# Mutating a helical minibinder against a TrmB-family regulator

The starting design was an 86-residue minibinder with two helices, set against a transcription regulator TrmB N-terminal domain-containing protein, possibly just one domain of it.

Target sequence: MRFFLSENLCSKMQLDSLDKDELIRCLLGLNELEGKVLLFLLKNPNSKVIEISGSLGKHRTSIQKTLSQLINRGMIMRKAVNMRRGYNFVYYSISKEKIKENLLKDVETWSELVKERIMEW

Starting binder sequence: QNLIEMFFQMMENFIQQIFQILDEMMRQIREQASKQKDKDAEEGIEEIEEEKRQILFQLVEQMQEMLQNLLRQLDEAFDELEEEDQ

Computed backbone of the complex, before any changes:
Amino acid sequence: MRFFLSENLCSKMQLDSLDKDELIRCLLGLNELEGKVLLFLLKNPNSKVIEISGSLGKHRTSIQKTLSQLINRGMIMRKAVNMRRGYNFVYYSISKEKIKENLLKDVETWSELVKERIMEW
Amino acid sequence: QNLIEMFFQMMENFIQQIFQILDEMMRQIREQASKQKDKDAEEGIEEIEEEKRQILFQLVEQMQEMLQNLLRQLDEAFDELEEEDQ
């Protein structure tokens, strides 16, 4: 509680129990739209931009920007698929198991770094 | 910046502050024991120096455990979202 920091959404961890969506966003450092897109893709792998945009009620340009941000974070990937005419891109998330594995590795890395610094003190 | 990184930064700063406080206390106690030539105090100081690292390691381990428990809640959150879909 005393260690809670900035005025962002994650500050709620100290005051109230976060709902599931908020917890996932806070642990991964995602903004609201990034969280919604990631959760949609976890349930609906291999979705196109138009399907995501329609389901979330957001403009395609906002969804495309958010997808690029999630790709840069390593949370989702895209692949080209052949359609009747031309190519389209579909998007899929890494598995929730992989997300957890990555977070556990970060905790272990952080813990080892602090222990190494303590040894130098 | 995600929640784990923020906890890591706060905990590192907190542990550093504890280390500095302990280090200053040990320095003052060592000076006082030396001035009074109290060898029992000097031997106690060496035992405390050894325990200092152990205490800091235990703090790190407790914080790691707390973060692992938070990640367990993430599993539960993912499972509940799959059940609730739509």

All structures and binding effects here came from computational prediction, not from experiment.

The binder's second helix ran along the target, from Leu56 and Phe57 on target Ile118, through Leu71 on target Leu103 and Leu104, to Phe78 on target Ile24 and Leu42. Salt bridges to target lysines lined this path. The first helix reached target Cys26 and Leu27 through Leu3, Trp110 through Phe8, and the terminal Trp121 through Phe19.

Each variant was compared with the template, the best design up to that point. All mutations were in the binder.

## E61D and L67Q

E61D with L67Q was expected to reduce affinity. In the template, Glu61 formed a salt bridge with target Lys115 and Leu67 rested on target Val107, but the variant could not be placed reliably. A shorter acid and a polar amide may have suited these sites less well. The starting design remained the template.

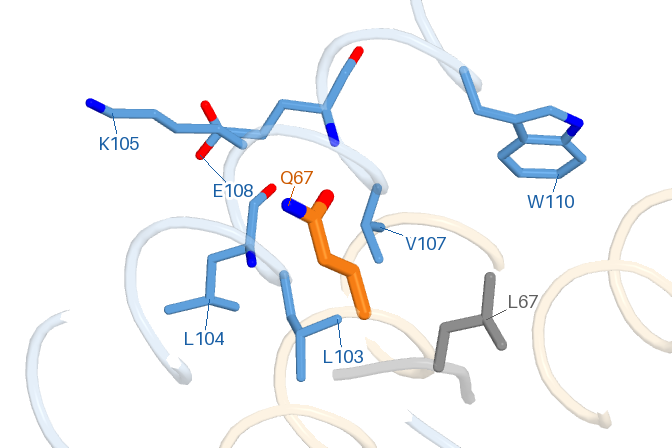
L67Q overlaid on the earlier pose near target Leu103, Val107 and Trp110, with the old side chain gray, the new one orange and target residues blue. These views use one predicted model apiece and draw its polar contacts as dashes; the text goes by what most predictions agree on, which may be fewer bonds.

## R53Q and F57I

The variant carrying R53Q and F57I outperformed in silico and became the template. Arg53 had only grazed the target's C-terminal end, whereas Gln53 hydrogen-bonded to the backbone of target Ile118 and Trp121. Ile57 kept the contacts of Phe57 with target Lys115, Ile118 and Met119. The new hydrogen bonds offered a plausible explanation, although neither mutation was tested alone.

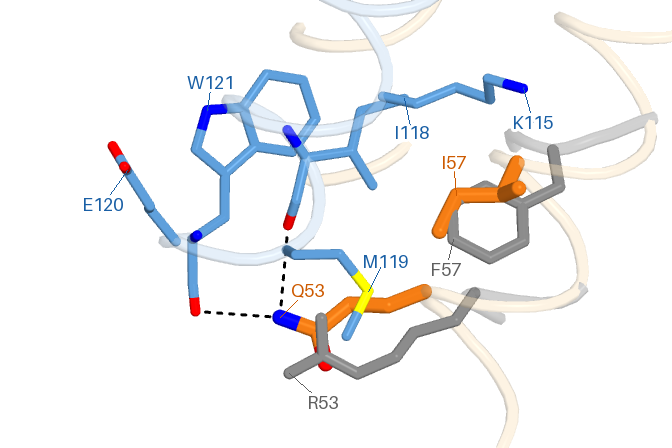
F57I and R53Q beside target Lys115, Ile118, Met119 and Trp121.

## L3V, F8S and F19L

Together, L3V, F8S and F19L gave a far poorer predicted binder, with no dependable pose, and were dropped. Leu3 had lain on target Cys26 and Leu27, Phe8 on Trp110 and its neighbours, and Phe19 on Trp121. Shrinking all three probably removed too much nonpolar surface from the first helix.

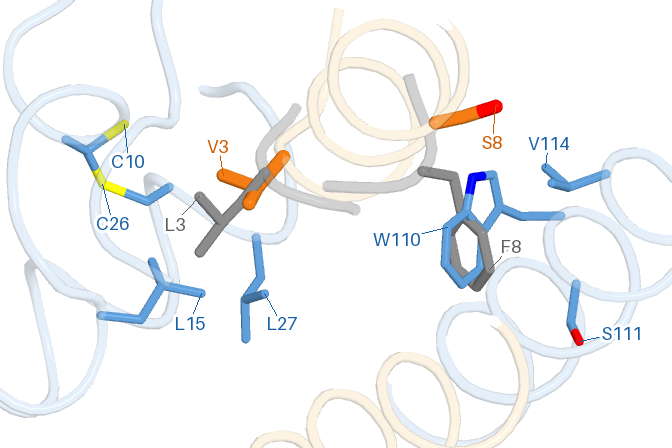
L3V and F8S with target Cys26, Leu27, Trp110 and Val114.

## F8I, E49R and Q73K

The calculation favored F8I, E49R and Q73K, and all three were carried forward. Neither Glu49 nor Gln73 had held a stable contact. Arg49 now lay against target Trp121 and hydrogen-bonded to its backbone, while Lys73 formed a salt bridge with target Asp16. Ile8 stayed on target Val107 and Trp110, trading Ser111 and Val114 for Asp106. The pose also shifted, so the gain could not be assigned to one mutation.

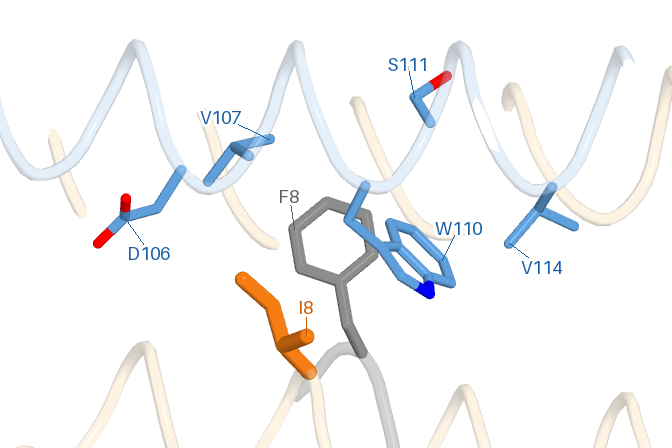
F8I among target Asp106, Val107, Trp110, Ser111 and Val114.

## Q16E, L70M and E80Y

Q16E, L70M and E80Y left predicted affinity about the same. Glu16 turned a glancing contact with target Arg117 into a salt bridge, Met70 settled on target Leu15, and Tyr80 leaned on target Lys20 as Glu80 had. The added contacts brought no net benefit, and the template stood.

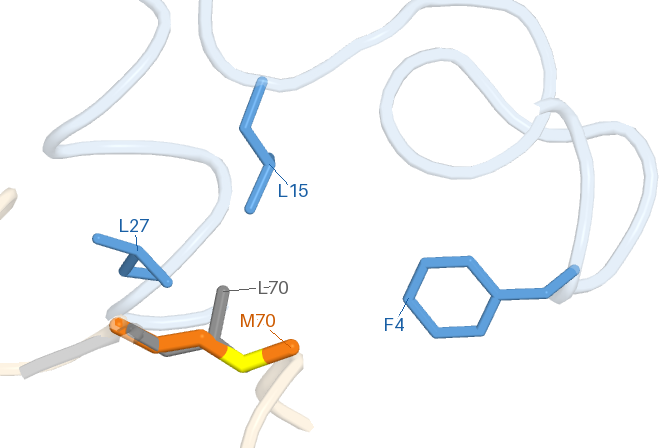
L70M near target Phe4, Leu15 and Leu27.

## N2S and I57L

N2S with I57L performed much like the template in silico and was not kept. Ser2 preserved the contact with target Leu28, and Leu57 those with target Lys115, Ile118 and Met119, as might be expected of conservative replacements.

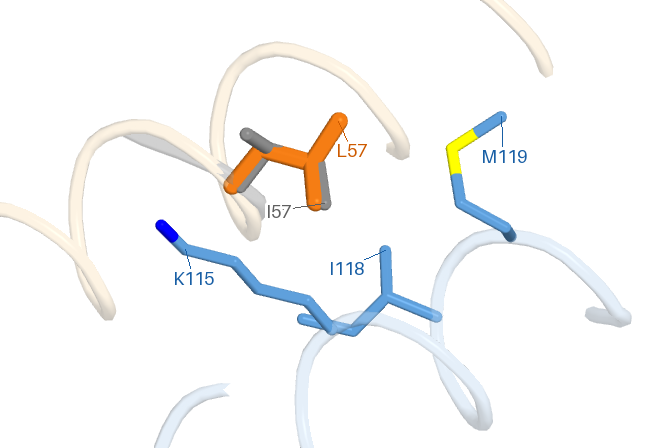
I57L against target Lys115, Ile118 and Met119.

## E12N and Q64H

E12N and Q64H were expected to enhance affinity, and both entered the template. Asn12 kept the hydrogen bond that Glu12 had made to target Trp110. His64 still touched target Ser111 but hydrogen-bonded to Glu108 instead. Binder Gln68 also bonded to Glu108, and Gln16 to target Arg117. This richer polar network may have accounted for the gain.

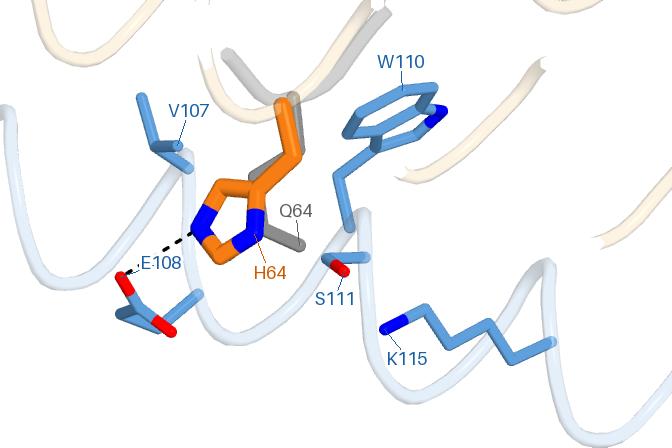
Q64H beside target Glu108, Trp110 and Ser111.

## V60L and E83P

The calculation was essentially indifferent to V60L with E83P, so the template was unchanged. Leu60 added target Trp110 and Ile118 to the Val114 and Lys115 contacts of Val60. However, binder Ile57 lost target Lys115 and Met119, and the Glu61 salt bridge disappeared, perhaps cancelling the benefit. Position 83 made no lasting contact in either form.

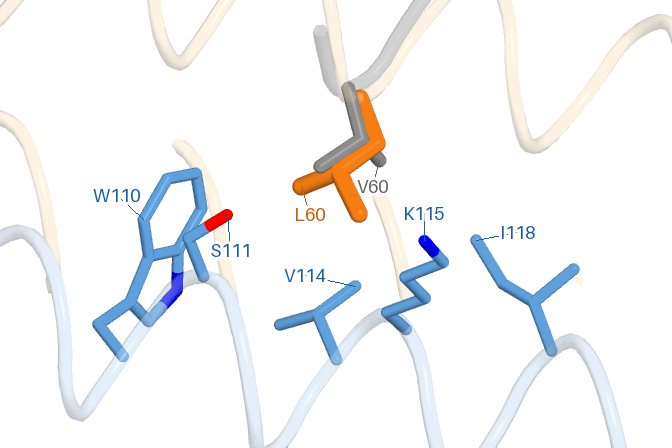
V60L among target Trp110, Val114, Lys115 and Ile118.

## L22E and L71A

The L22E and L71A variant underperformed by a wide margin in silico and was discarded. Leu71 had spanned target Leu103 and Leu104, but Ala71 reached only Leu104. Glu22 still touched target Trp121, putting a charge where a leucine had met the indole ring. Either change could have weakened hydrophobic packing.

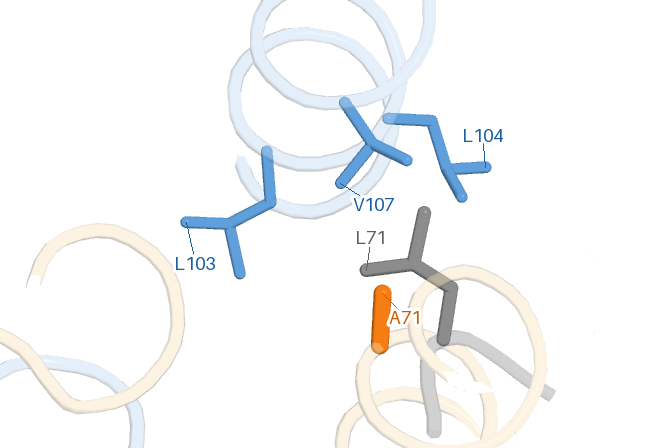
L71A facing target Leu103, Leu104 and Val107.

## N2D, I8M and L81V

N2D, I8M and L81V made a poorer predicted binder and were not retained. Asp2 stayed on target Leu28, and Met8 extended from target Trp110 to Asp106 and Val107. The shorter Val81 kept target Lys20 and Leu39 but lost Ile24. These modest changes did not clearly explain the decline.

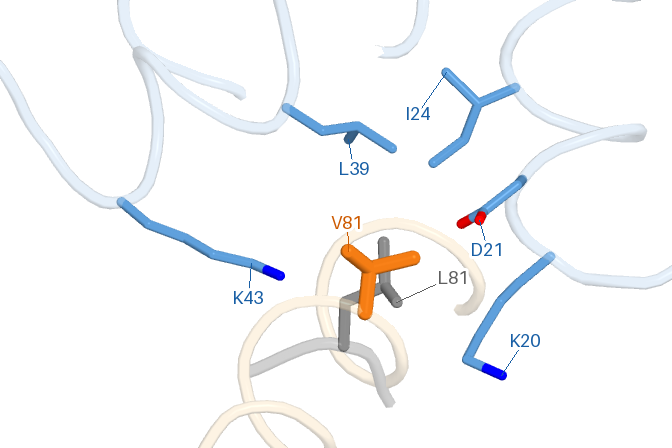
L81V near target Lys20, Ile24 and Leu39.

## R49W and Q53E

The calculation disfavored R49W with Q53E, and the template stayed. Trp49 still lay on target Trp121 but lacked the backbone hydrogen bond of Arg49. Glu53 touched only target Met119, losing the bonds from Gln53 to the Ile118 and Met119 backbone. A carboxylate cannot donate hydrogen bonds to carbonyl oxygens, so this end of the target appeared to prefer donors.

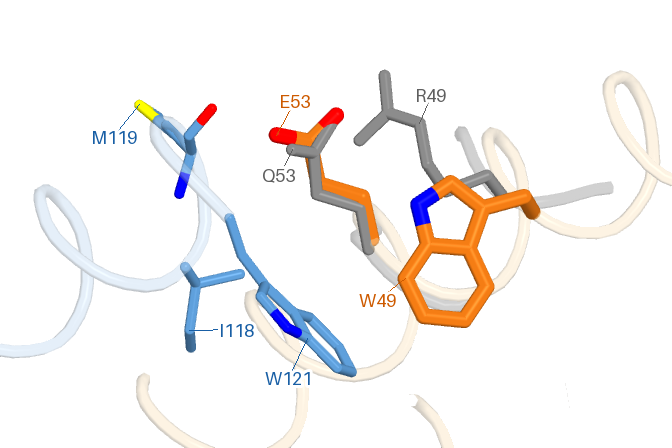
Q53E and R49W at target Ile118, Met119 and Trp121.

## I57L and D75G

Pairing I57L with D75G made little difference to predicted binding, and the pair was set aside. Leu57 again matched the contacts of isoleucine. Gly75 gave up the salt bridge from Asp75 to target Lys100, which suggested that this bridge contributed little.

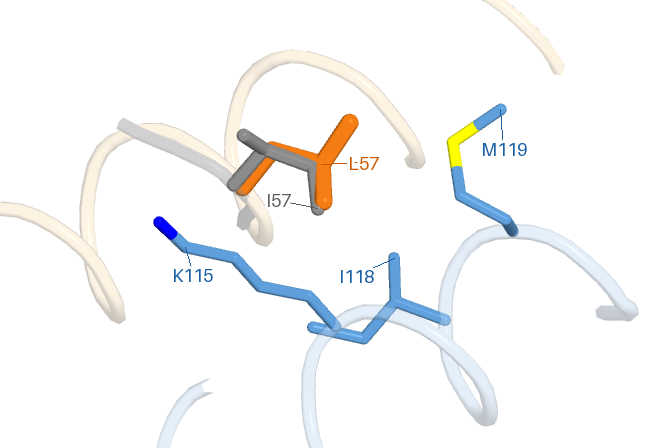
I57L alongside target Lys115, Ile118 and Met119.

## M11F and D75G

M11F with D75G was a better predicted binder and became the template. Phe11 replaced methionine against target Trp110, Gly75 again lost the Lys100 salt bridge, and binder Ile4 regained target Leu103. Since D75G had brought no gain alongside I57L, aromatic packing by Phe11 was the likelier cause, though it was never tested alone.

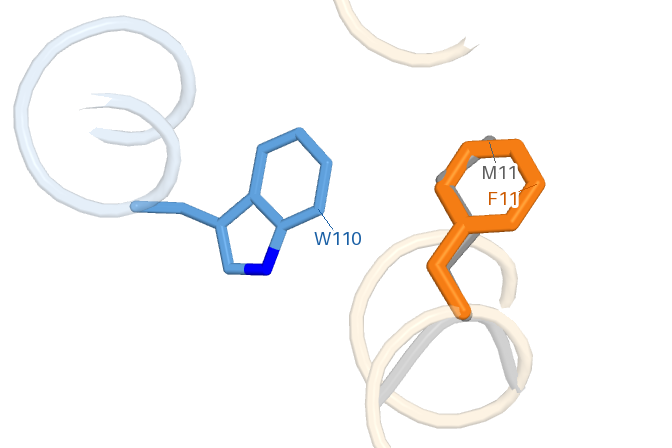
M11F next to target Trp110.

## I8L and D23M

I8L and D23M were expected to reduce affinity and were not adopted. Leu8 touched target Trp110 as Ile8 had, but Met23 lost the hydrogen bond from Asp23 to target Trp121. Binder Ile4, Ile15 and Gln16 also lost contacts, suggesting a less well seated first helix.

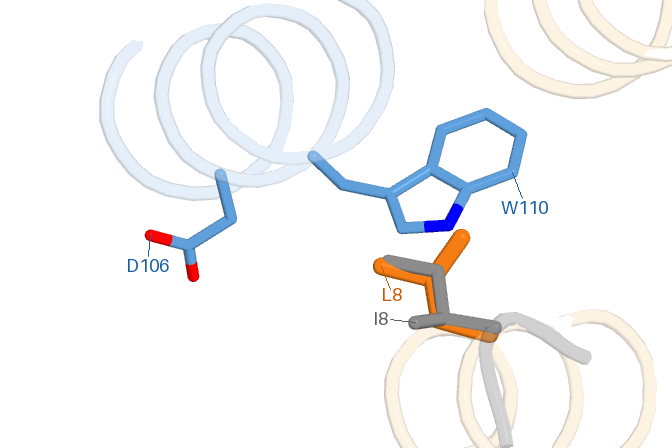
I8L near target Asp106 and Trp110.

## I57L and L81E

With I57L and L81E, predicted affinity was roughly unchanged, and so was the choice of template. Leu57 kept the usual partners. Glu81 exchanged packing on target Lys20 and Leu39 for a salt bridge with Lys43, but also approached target Asp21, where repulsion may have offset the attraction.

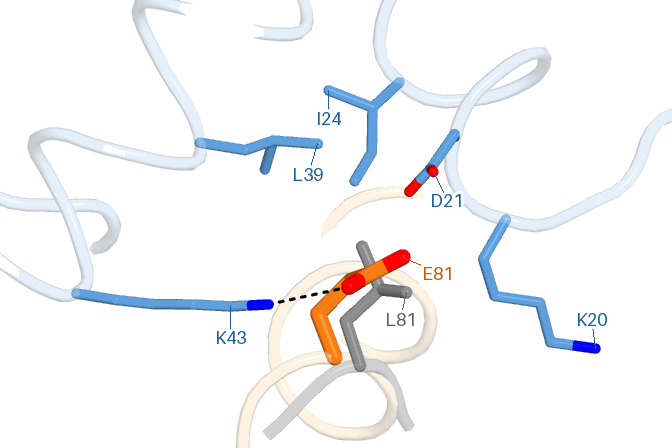
L81E among target Lys20, Asp21, Leu39 and Lys43.

## N2D and F19Q

N2D with F19Q was strongly disfavored by the calculation and was not kept. Asp2 only brushed target Leu28, on which Asn2 had rested. Phe19 had covered target Arg117, Ile118 and Trp121, whereas Gln19 held only Trp121, albeit with a hydrogen bond. Both variants that replaced Phe19 fared far worse, pointing to a need for its ring, although each carried other mutations and both N2D variants also declined.

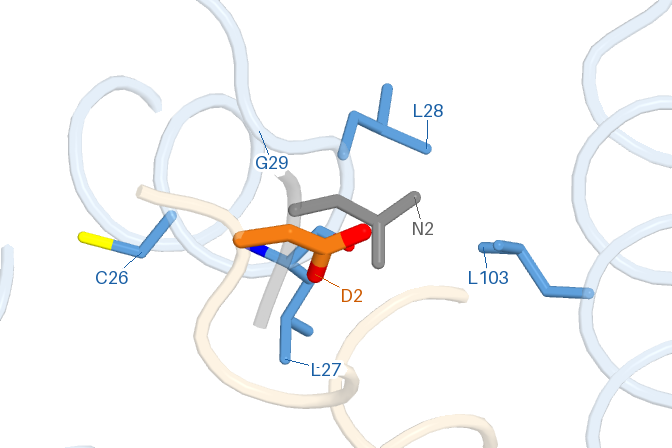
N2D near target Cys26, Leu27, Leu28 and Gly29.

## The final design

The best design combined F8I, M11F, E12N, E49R, R53Q, F57I, Q64H, Q73K and D75G. It was a far better predicted binder than the start, with a confidently modelled interface.

Final binder sequence: QNLIEMFIQMFNNFIQQIFQILDEMMRQIREQASKQKDKDAEEGIEEIREEKQQILIQLVEQMHEMLQNLLRKLGEAFDELEEEDQ

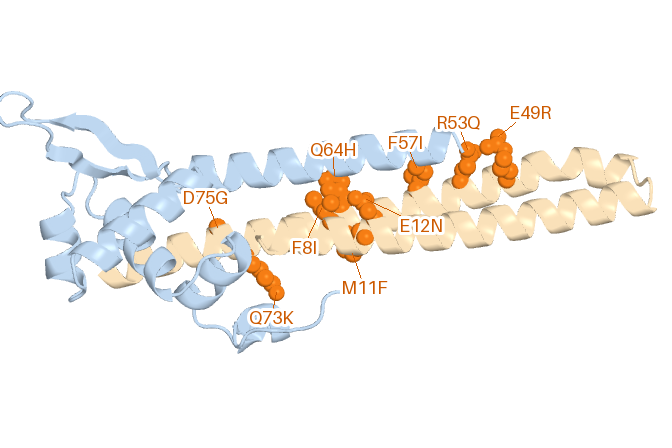
The final complex, with the target pale blue, the binder pale orange and side chains that differ from the start as orange spheres.

## What the predictions favor for this target

The predictions favored substantial hydrophobic side chains along the target's C-terminal helix: binder Leu71 on Leu103 and Leu104, Leu67 on Val107, Ile8 and Phe11 on Trp110, isoleucine or leucine at 57 on Ile118 and Met119, and Phe19 and Leu22 on Trp121. Binder Leu3, Leu74 and Phe78 covered the patch around target Ile24 and Leu27, though the latter two were never varied.

Around this core, the favored designs placed hydrogen-bond donors, Arg49 and Gln53, at the target's terminal backbone. They also set binder Asp23 by target Trp121, His64 by Glu108 and Lys73 by Asp16. Salt bridges were not uniformly valuable: the one to target Lys100 was dispensable, and new ones to Arg117 and Lys43 gave no net gain.

The changes to avoid were smaller or polar residues at binder positions 19, 22, 67 and 71, loss of the donors at 49 and 53, and possibly aspartate at 2. Because mutations always came in groups, these preferences remain inferences.